# Minibinder substitutions against a DUF2147 domain-containing protein

The target was a DUF2147 domain-containing protein, or possibly one domain of it.

Target sequence: MKHLLLTILFLNFCTLLFSQSKADDIVGVWYSQVKEGNVQIFKTGEKYYGKLIYLKNAVDIDGKPILDVNNPDKEKRKMPLVGILLLKEITFDNQKNSWKGKLYDYDGQKGNTYDSYLTITKNGSLNIKGFWGISFFGLNRGLTLEKVDVE

Starting binder, 94 residues: MSEEEKEREKEEIEERKKEYREYMKEQARQLRELLKDDSISEELKEKSYKLVDIFQKNINKALNSEDFDEDKFFKELAKLIRLKYYILRILLEN

This is the structural model for those sequences.
């Protein structure tokens, strides 16, 4: 009885640890080929966030930094685009093996924020889809990103 | 490379080209919409409309080539994107 109970408690504890590690699969640096940019996804508290950390073409034709000009907050419109928070308040759905959160479409017509759905494909790609609108980021199938090996 | 691998790779390239085409079209559409703003000088509007037409022509040429020239596509796309953000900055500063 005592040994069986301890074994059951240990197995449950191990199962809990593995469940948490699956939610963290989204963490890391992800590259978008179409935008030629990197998004760093990280965990803060119990939620995940994504920051635009790099754009290959981060300057306009005058060589000045590309700004967050479509931001609904006028104070943020003069801030550089690199460094913005693209993904916010992402949570994991263990039953669907997927994530949900908010996506800021910085290069859309009006700088809208969409409810978003994220999955990792069998090939390890990150797919980000908005719940509303067919062509957010100008893409029908959502945004597809590839994992970047840091270092 | 097997015939199956060649066919799979071809399908992946075609899917990527669809995404690139959709993205380019949306960026060009947004830029043309911005150029309607009356605060932009007529000279800048005329030059910018011509540049957008040139950039889209070159992008489509890269997308439609038998051997997809991905480097040329991104080089021309970058010109379109840089022009869009230049116009956006001018509008912000006005």
């Amino acid at each position: 009885m005592k040994h069986l109970l301890l074994t059951i408690l240990f197995l449950n504890f191990c199962t809990l640890l593995f469940s948490q590690s699956k939610a963290d699969d989204i963490v890391g640096v992800w590259y978008s080929q179409v935008k030629e940019g990197n998004v760093q996804i990280f965990k803060t508290g119990e939620k995940y966030y994504g920051k635009l950390i790099y754009l290959k073409n981060a300057v306009d034709i005058d060589g000045k930094p590309i700004l967050d000009v479509n931001n609904p907050d006028k104070e943020k419109r003069k801030m550089p685009l690199v460094g913005i928070l693209l993904l916010k308040e992402i949570t994991f759905d263990n039953q669907k093996n997927s994530w949900k959160g908010k996506l800021y479409d910085y290069d859309g017509q009006k700088g809208n924020t969409y409810d978003s759905y994220l999955t990792i494909t069998k090939n390890g790609s990150l797919n980000i889809k908005g719940f509303w609108g067919i062509s957010f980021f100008g893409l029908n199938r959502g945004l597809t990103l590839e994992k970047v090996d840091v270092e | 490379m097997s015939e199956e691998e060649k066919e799979r790779e071809k399908e992946e390239i075609e899917e990527r080209k669809k995404e690139y085409r959709e993205y380019m079209k949306e960026q060009a559409r947004q830029l043309r919409e911005l150029l309607k703003d009356d605060s932009i000088s007529e000279e800048l509007k005329e030059k910018s409309y011509k540049l957008v037409d040139i950039f889209q022509k070159n992008i489509n040429k890269a997308l439609n080539s038998e051997d997809f020239d991905e480097d040329k596509f991104f080089k021309e796309l970058a010109k379109l994107i840089r022009l869009k953000y230049y116009i956006l900055r001018i509008l912000l500063e006005n």

The site consisted mostly of target loops, around V34, from N57 to N70 and around D107, with adjoining strands that included E36 and R141–T144. The binder faced it with helices 1 and 3.

All structures and binding outcomes were computed, and none was tested experimentally. Each variant was built from and compared with the best design so far, called the reference. Substitutions always refer to the binder.

## 1. L83E

L83, in helix 3, only grazed target I61. For the L83E variant, predicted binding deteriorated sharply. No reliable pose emerged, which the loss of so slight a contact did not explain.

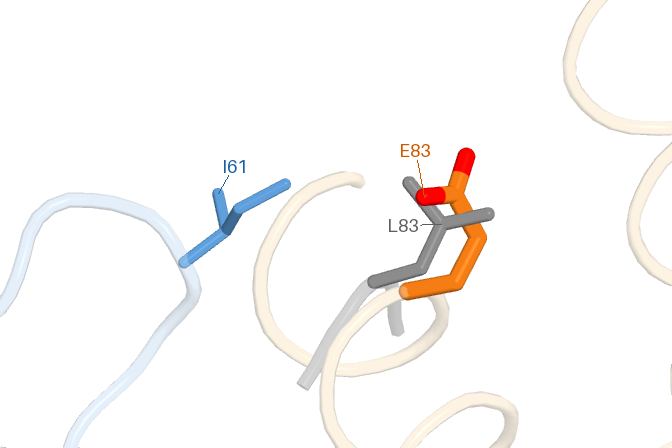
L83E beside target I61, with the old side chain gray, the new one orange and target residues blue. Each close-up shows one of several predicted models, with close polar atoms joined by dashes; the description keeps to bonds found in a majority of the models.

## 2. E19G, L88I

E19, in helix 1, brushed target V34, L139 and T144, while L88, in helix 3, packed against target V69. The modelled interface was much worse than the reference's, and its geometry was uncertain. Glycine and β-branched isoleucine both favor helices less than the residues they replaced, so either could have contributed.

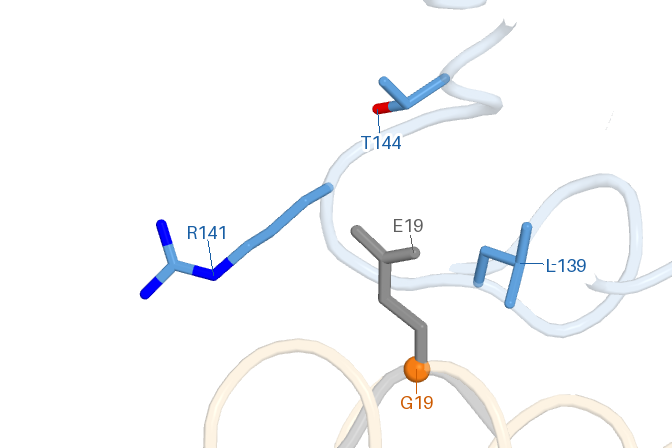
E19G overlaid on the earlier pose, with target L139, R141 and T144.

## 3. R16I, Q30K, R89K

In helix 1, R16 grazed target Q33, and Q30 hydrogen-bonded to the target D107 backbone and contacted G108. R89, in helix 3, formed salt bridges with target D60 and D62. The variant showed greatly reduced predicted binding and had no dependable pose. Lysine kept the charge at 89 but may have lacked arginine's reach and bonding geometry, though its effect was not isolated.

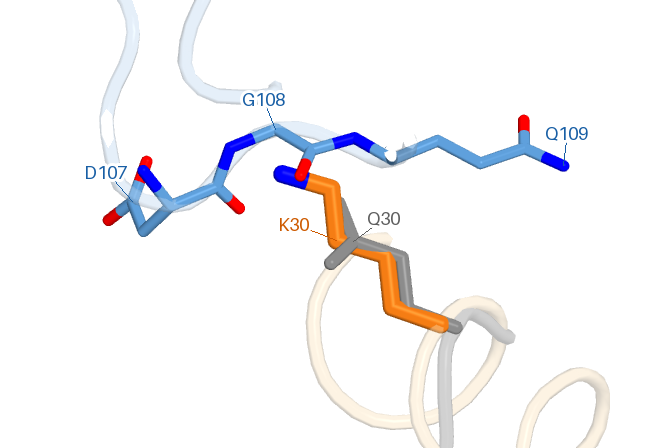
Q30K overlaid on the earlier pose, with target D107, G108 and Q109.

## 4. R89Y

Besides bridging target D60 and D62, R89 lay against the like-charged target K64. Introducing tyrosine alone brought a steep decline in predicted binding, with no credible pose. The two salt bridges probably mattered more than any repulsion from K64.

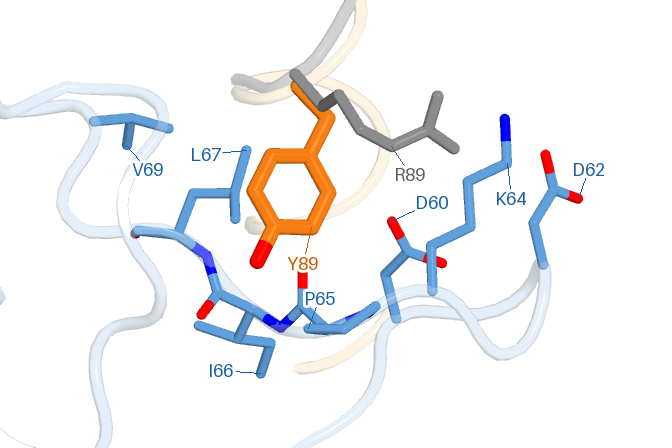
R89Y overlaid on the earlier pose, with the target loop including D60, D62 and K64.

## 5. E19S

E19 made only marginal contact with target V34, L139 and T144. Serine improved the predicted affinity, and E19S was carried forward.

S19 just reached target V34, L139 and R141, and binder K18 now packed against R141. However, binder Y23 and K84 lost hydrogen bonds to target D107, as did binder R29 to target Q109. The contacts did not explain the gain.

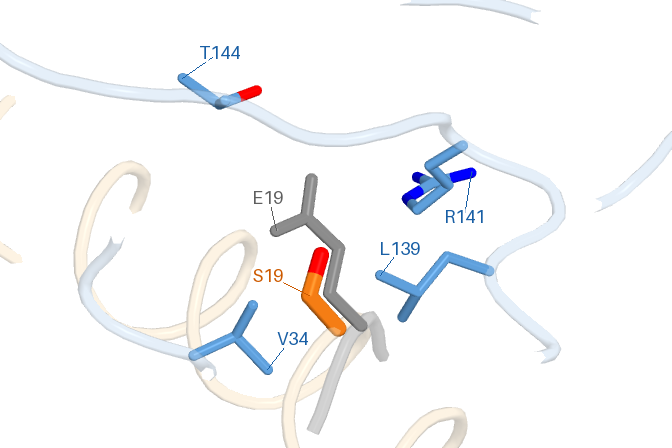
E19S with target V34, L139, R141 and T144.

## 6. Q30E, A78V, Y85T

Q30 bonded to the target D107 backbone. In helix 3, A78 grazed target N57, while Y85 packed against target I66 and V69 and bonded to D107. After these substitutions, the binder was predicted to hold more loosely than the reference.

It also adopted a different pose: E30 paired with target K51, V78 met target V59, K64 and P65, and T85 met target Y54. Removing a large ring and placing an acid near D107 may each have disfavored the earlier arrangement.

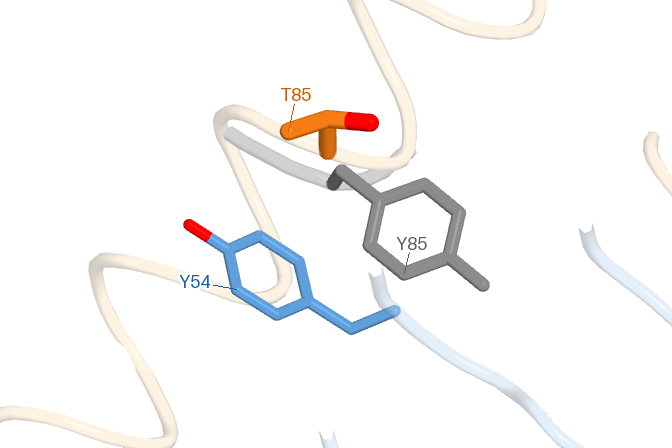
Y85T with target Y54, the old binder overlaid on the new pose.

## 7. Q27K, E33N, Y85K

In helix 1, Q27 hydrogen-bonded to target D107 and E33 brushed target Q109. Y85 lay against target I66 and V69. Binding probably deteriorated severely, as the model gave no trustworthy pose. Lysine seemed a poor match for the nonpolar patch under Y85, but all three substitutions remained suspects.

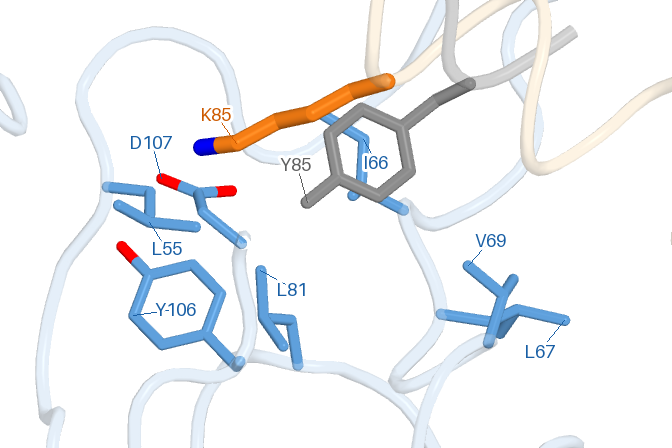
Y85K with target residues including I66, V69, L81 and D107.

## 8. Y20Q, Q30E, F74M

Y20, in helix 1, contacted target Q33 and V34, and F74, in helix 3, contacted target V34 and E36. Q30 bonded to the target D107 backbone. The computed interface fell far below the reference's, with no settled pose. Possible causes were the loss of both rings around V34 and glutamate's inability to donate a hydrogen bond as glutamine can.

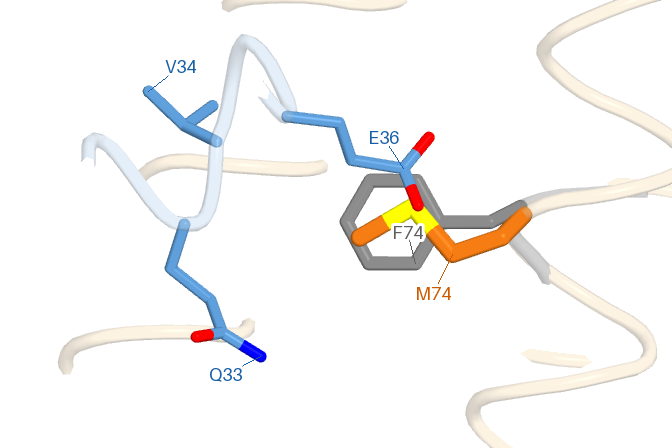
F74M overlaid on the earlier pose, with target Q33, V34 and E36.

## 9. E26N, F74K, L83E

E26, in helix 1, packed against target F137 and G138, F74 against target V34 and E36, and L83 against target I61. The variant showed improved predicted binding and became the reference.

K74 formed a salt bridge with target E36 and a hydrogen bond to target Q33. N26 retained G138, E83 only grazed I61, and binder Y23 regained its bond to target D107. The new charge pair was a plausible contributor, though never tested alone. L83E, damaging by itself in variant 1, was tolerated in this background.

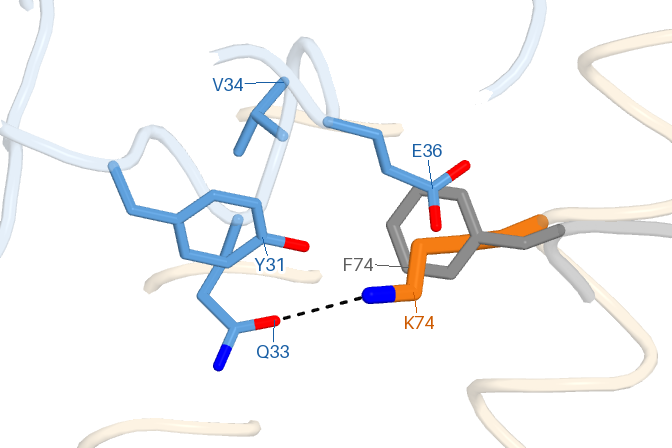
F74K with target Y31, Q33, V34 and E36.

## 10. E15N, E22K, E70R

In helix 1, E15 formed a salt bridge with target R141, and E22 lay against R141 while bonding to the target N140 backbone. E70, in helix 3, brushed target Q33. These substitutions caused a large drop in predicted binding and left the pose unresolved. Removing two acids and adding a lysine beside R141 may have turned attraction into repulsion.

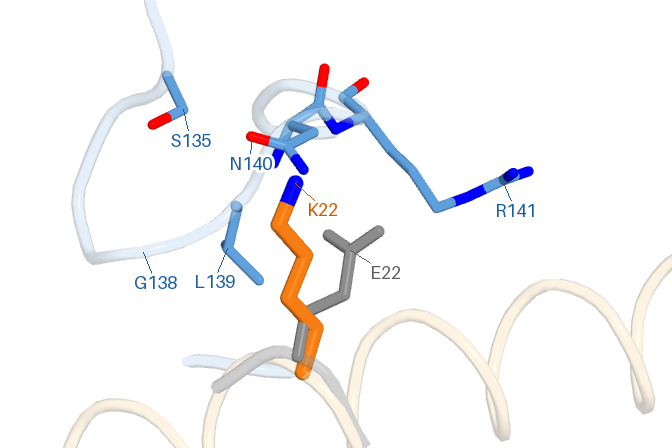
E22K overlaid on the earlier pose, with target residues including N140 and R141.

## 11. S19E, L88Q

S19 skimmed target V34, L139 and R141, and L88 rested on target V69. The pair improved predicted affinity, and both were retained.

The restored E19 now packed against target V34, L143 and T144, hydrogen-bonding to both the side chain and backbone of T144. Q88 still contacted V69. Binder Q30 gained a bond to target N70, while binder E15 lost its bridge to R141. Glutamate's reach probably helped, but it had lacked these bonds in the starting design, so its value seemed to depend on the other substitutions.

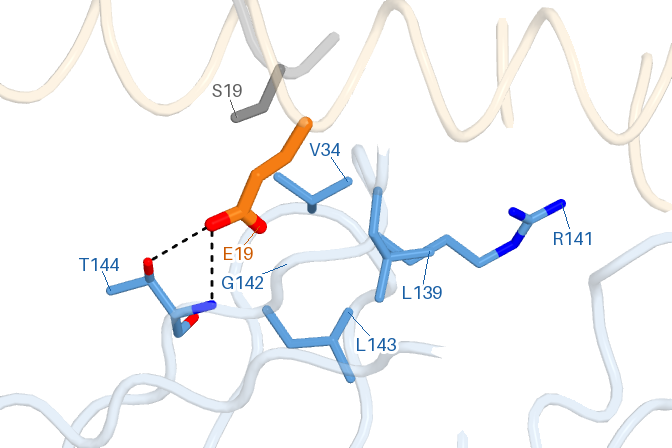
S19E with target V34, L139 and R141–T144.

## 12. Y20P

Y20 packed against target V34. With proline there, the binder was expected to hold far more loosely than the reference. P20 still touched V34, but binder R16 lost target Q33 and V34, and binder Q30 lost its bond to target N70. Proline, which cannot donate a backbone hydrogen bond, probably distorted helix 1.

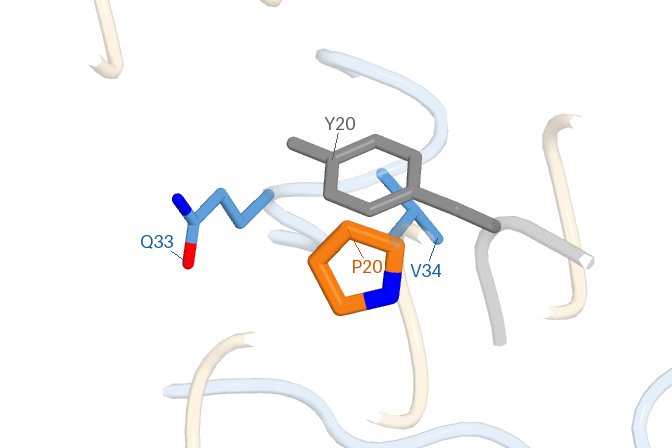
Y20P with target Q33 and V34.

## 13. Y20E, Y86V

Y20 covered target V34, and Y86, in helix 3, lay along target D60, I61 and D62. For this variant, modelled binding deteriorated greatly, and no pose was convincing. Losing aromatic surface from both helices was a likely cause, though neither share could be separated.

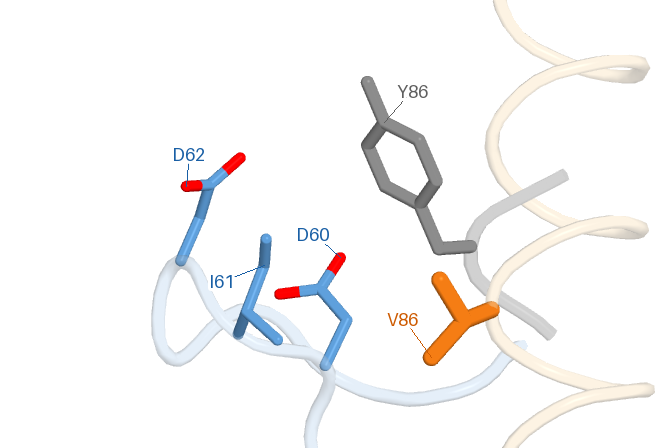
Y86V with target D60, I61 and D62.

## 14. Q27Y, Q30L, R89Y

Q27 hydrogen-bonded to target D107, Q30 to target N70 and D107, and R89 bridged target D60 and D62. The predicted interface was far poorer than the reference's, without a reliable pose. Leucine could not make the side-chain bonds of Q30, but R89Y might have sufficed, given variant 4.

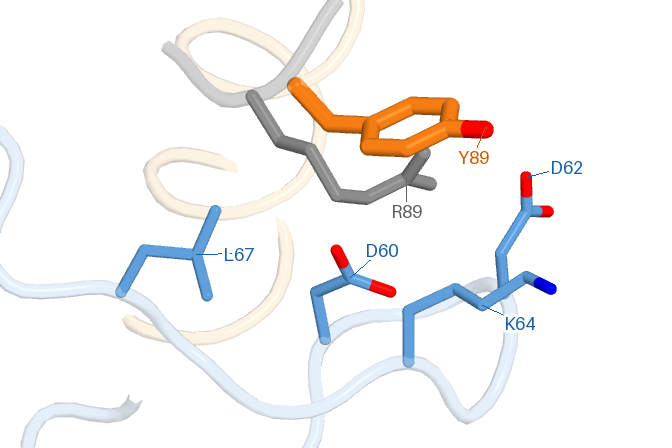
R89Y overlaid on the earlier pose, with target D60, D62, K64 and L67.

## 15. R16N, N26R

R16 packed against target Q33 and V34, while N26 grazed target D107 and R141. The variant showed much weaker predicted binding.

R26 gained a salt bridge to target D105 and a bond to the target F137 backbone, but N16 only brushed target R141, and binder E19 lost V34 and both bonds to target T144. The new contacts apparently did not offset the disruption further back along helix 1.

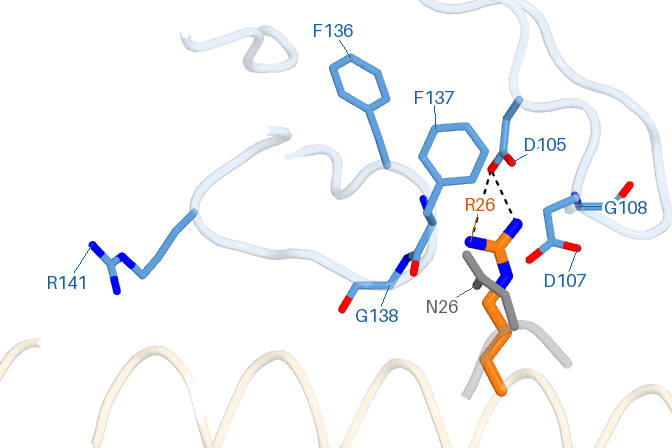
N26R with target residues including D105, F137 and G138.

## 16. R16L, K74L

R16 lay against target Q33 and V34, and K74 paired with target E36. Introducing both leucines produced a large decline in computed binding.

L16 made no consistent contact, and L74 touched Q33 but could not form the salt bridge. Binder E19 again lost its bonds to target T144. Both variants replacing R16 in this reference shared that loss, suggesting that arginine helped position helix 1.

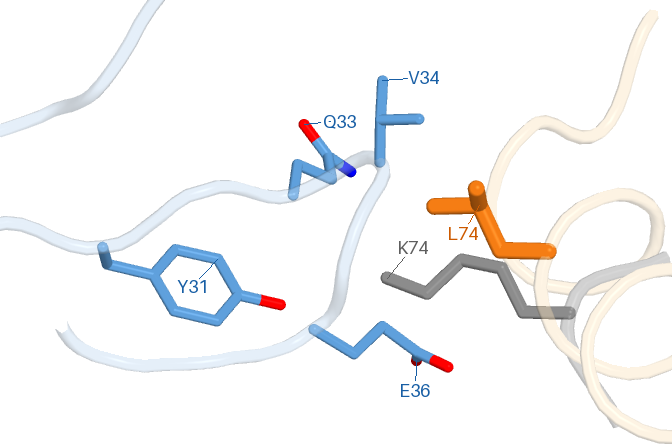
K74L with target Y31, Q33, V34 and E36.

## 17. N26S

N26 lay at the fringe of target D107 and R141. Serine left predicted affinity about the same and was not adopted. S26 bonded to the D107 backbone and binder K84 bridged to D107, while binder R89 moved near the like-charged target K64. These changes may have cancelled out.

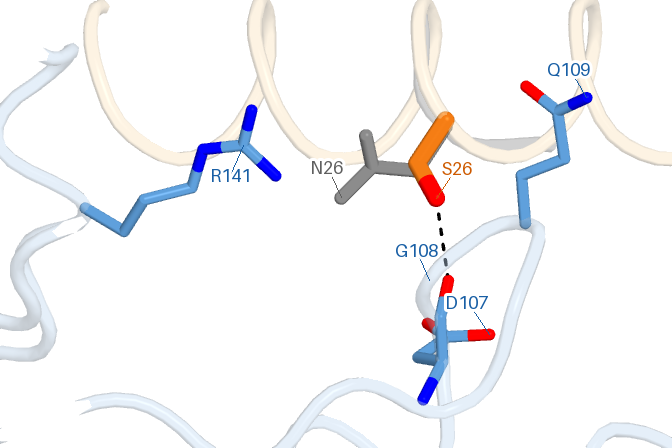
N26S with target D107, G108, Q109 and R141.

## 18. Y20L, R89G

Y20 rested on target V34, while R89 bridged target D60 and D62 and contacted K64 and L67. After these substitutions, the predicted hold was far looser than the reference's, and the pose was indeterminate. Glycine removed the side chain that made both bridges, a likely cause, although Y20L may also have contributed.

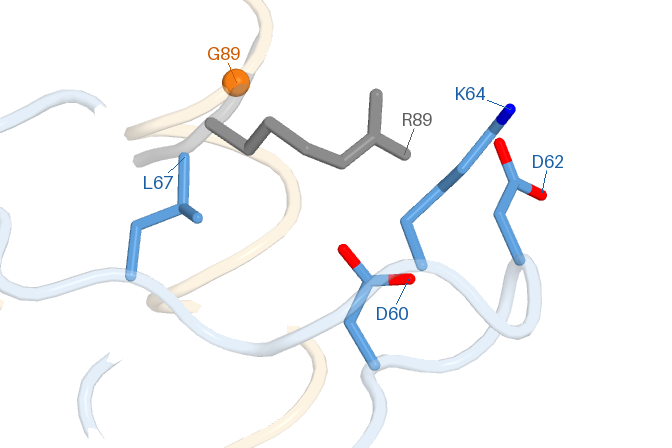
R89G overlaid on the earlier pose, with target D60, D62, K64 and L67.

## Final design and target preferences

Variant 11 was the best overall, with a confidently modelled interface and far better predicted binding than the start. It carried E26N, F74K, L83E and L88Q, with position 19 back to glutamate.

Final binder: MSEEEKEREKEEIEERKKEYREYMKNQARQLRELLKDDSISEELKEKSYKLVDIFQKNINKALNSEDFDEDKFKKELAKLIREKYYIQRILLEN

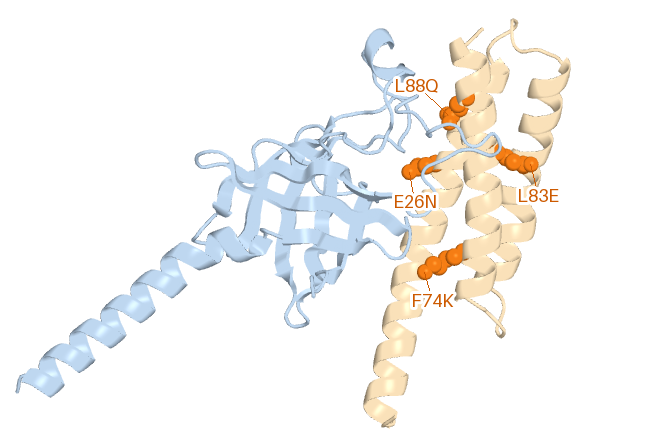
The final complex, with the target pale blue, the binder pale orange and side chains differing from the start as orange spheres.

On helix 3, the predictions most clearly favored arginine at 89, facing target D60 and D62. They also favored lysine at 74 opposite target E36, tyrosine at 85 on target I66 and V69, and tyrosine at 86 along target D60–D62, although these were only changed in combinations.

On helix 1, they favored R16 and Y20 against target V34, glutamate at 19 when it could reach target T144, and glutamines at 27 and 30 bonding to target D107, with Q30 also reaching N70. Position 26 accepted either asparagine or serine.

The predictions argued against replacing R89, putting proline in helix 1, removing the interface tyrosines, or swapping the acids near target R141 for neutral and basic residues. Extra contacts did not guarantee a better outcome, and preferences at 19 and 83 depended on the rest of the binder.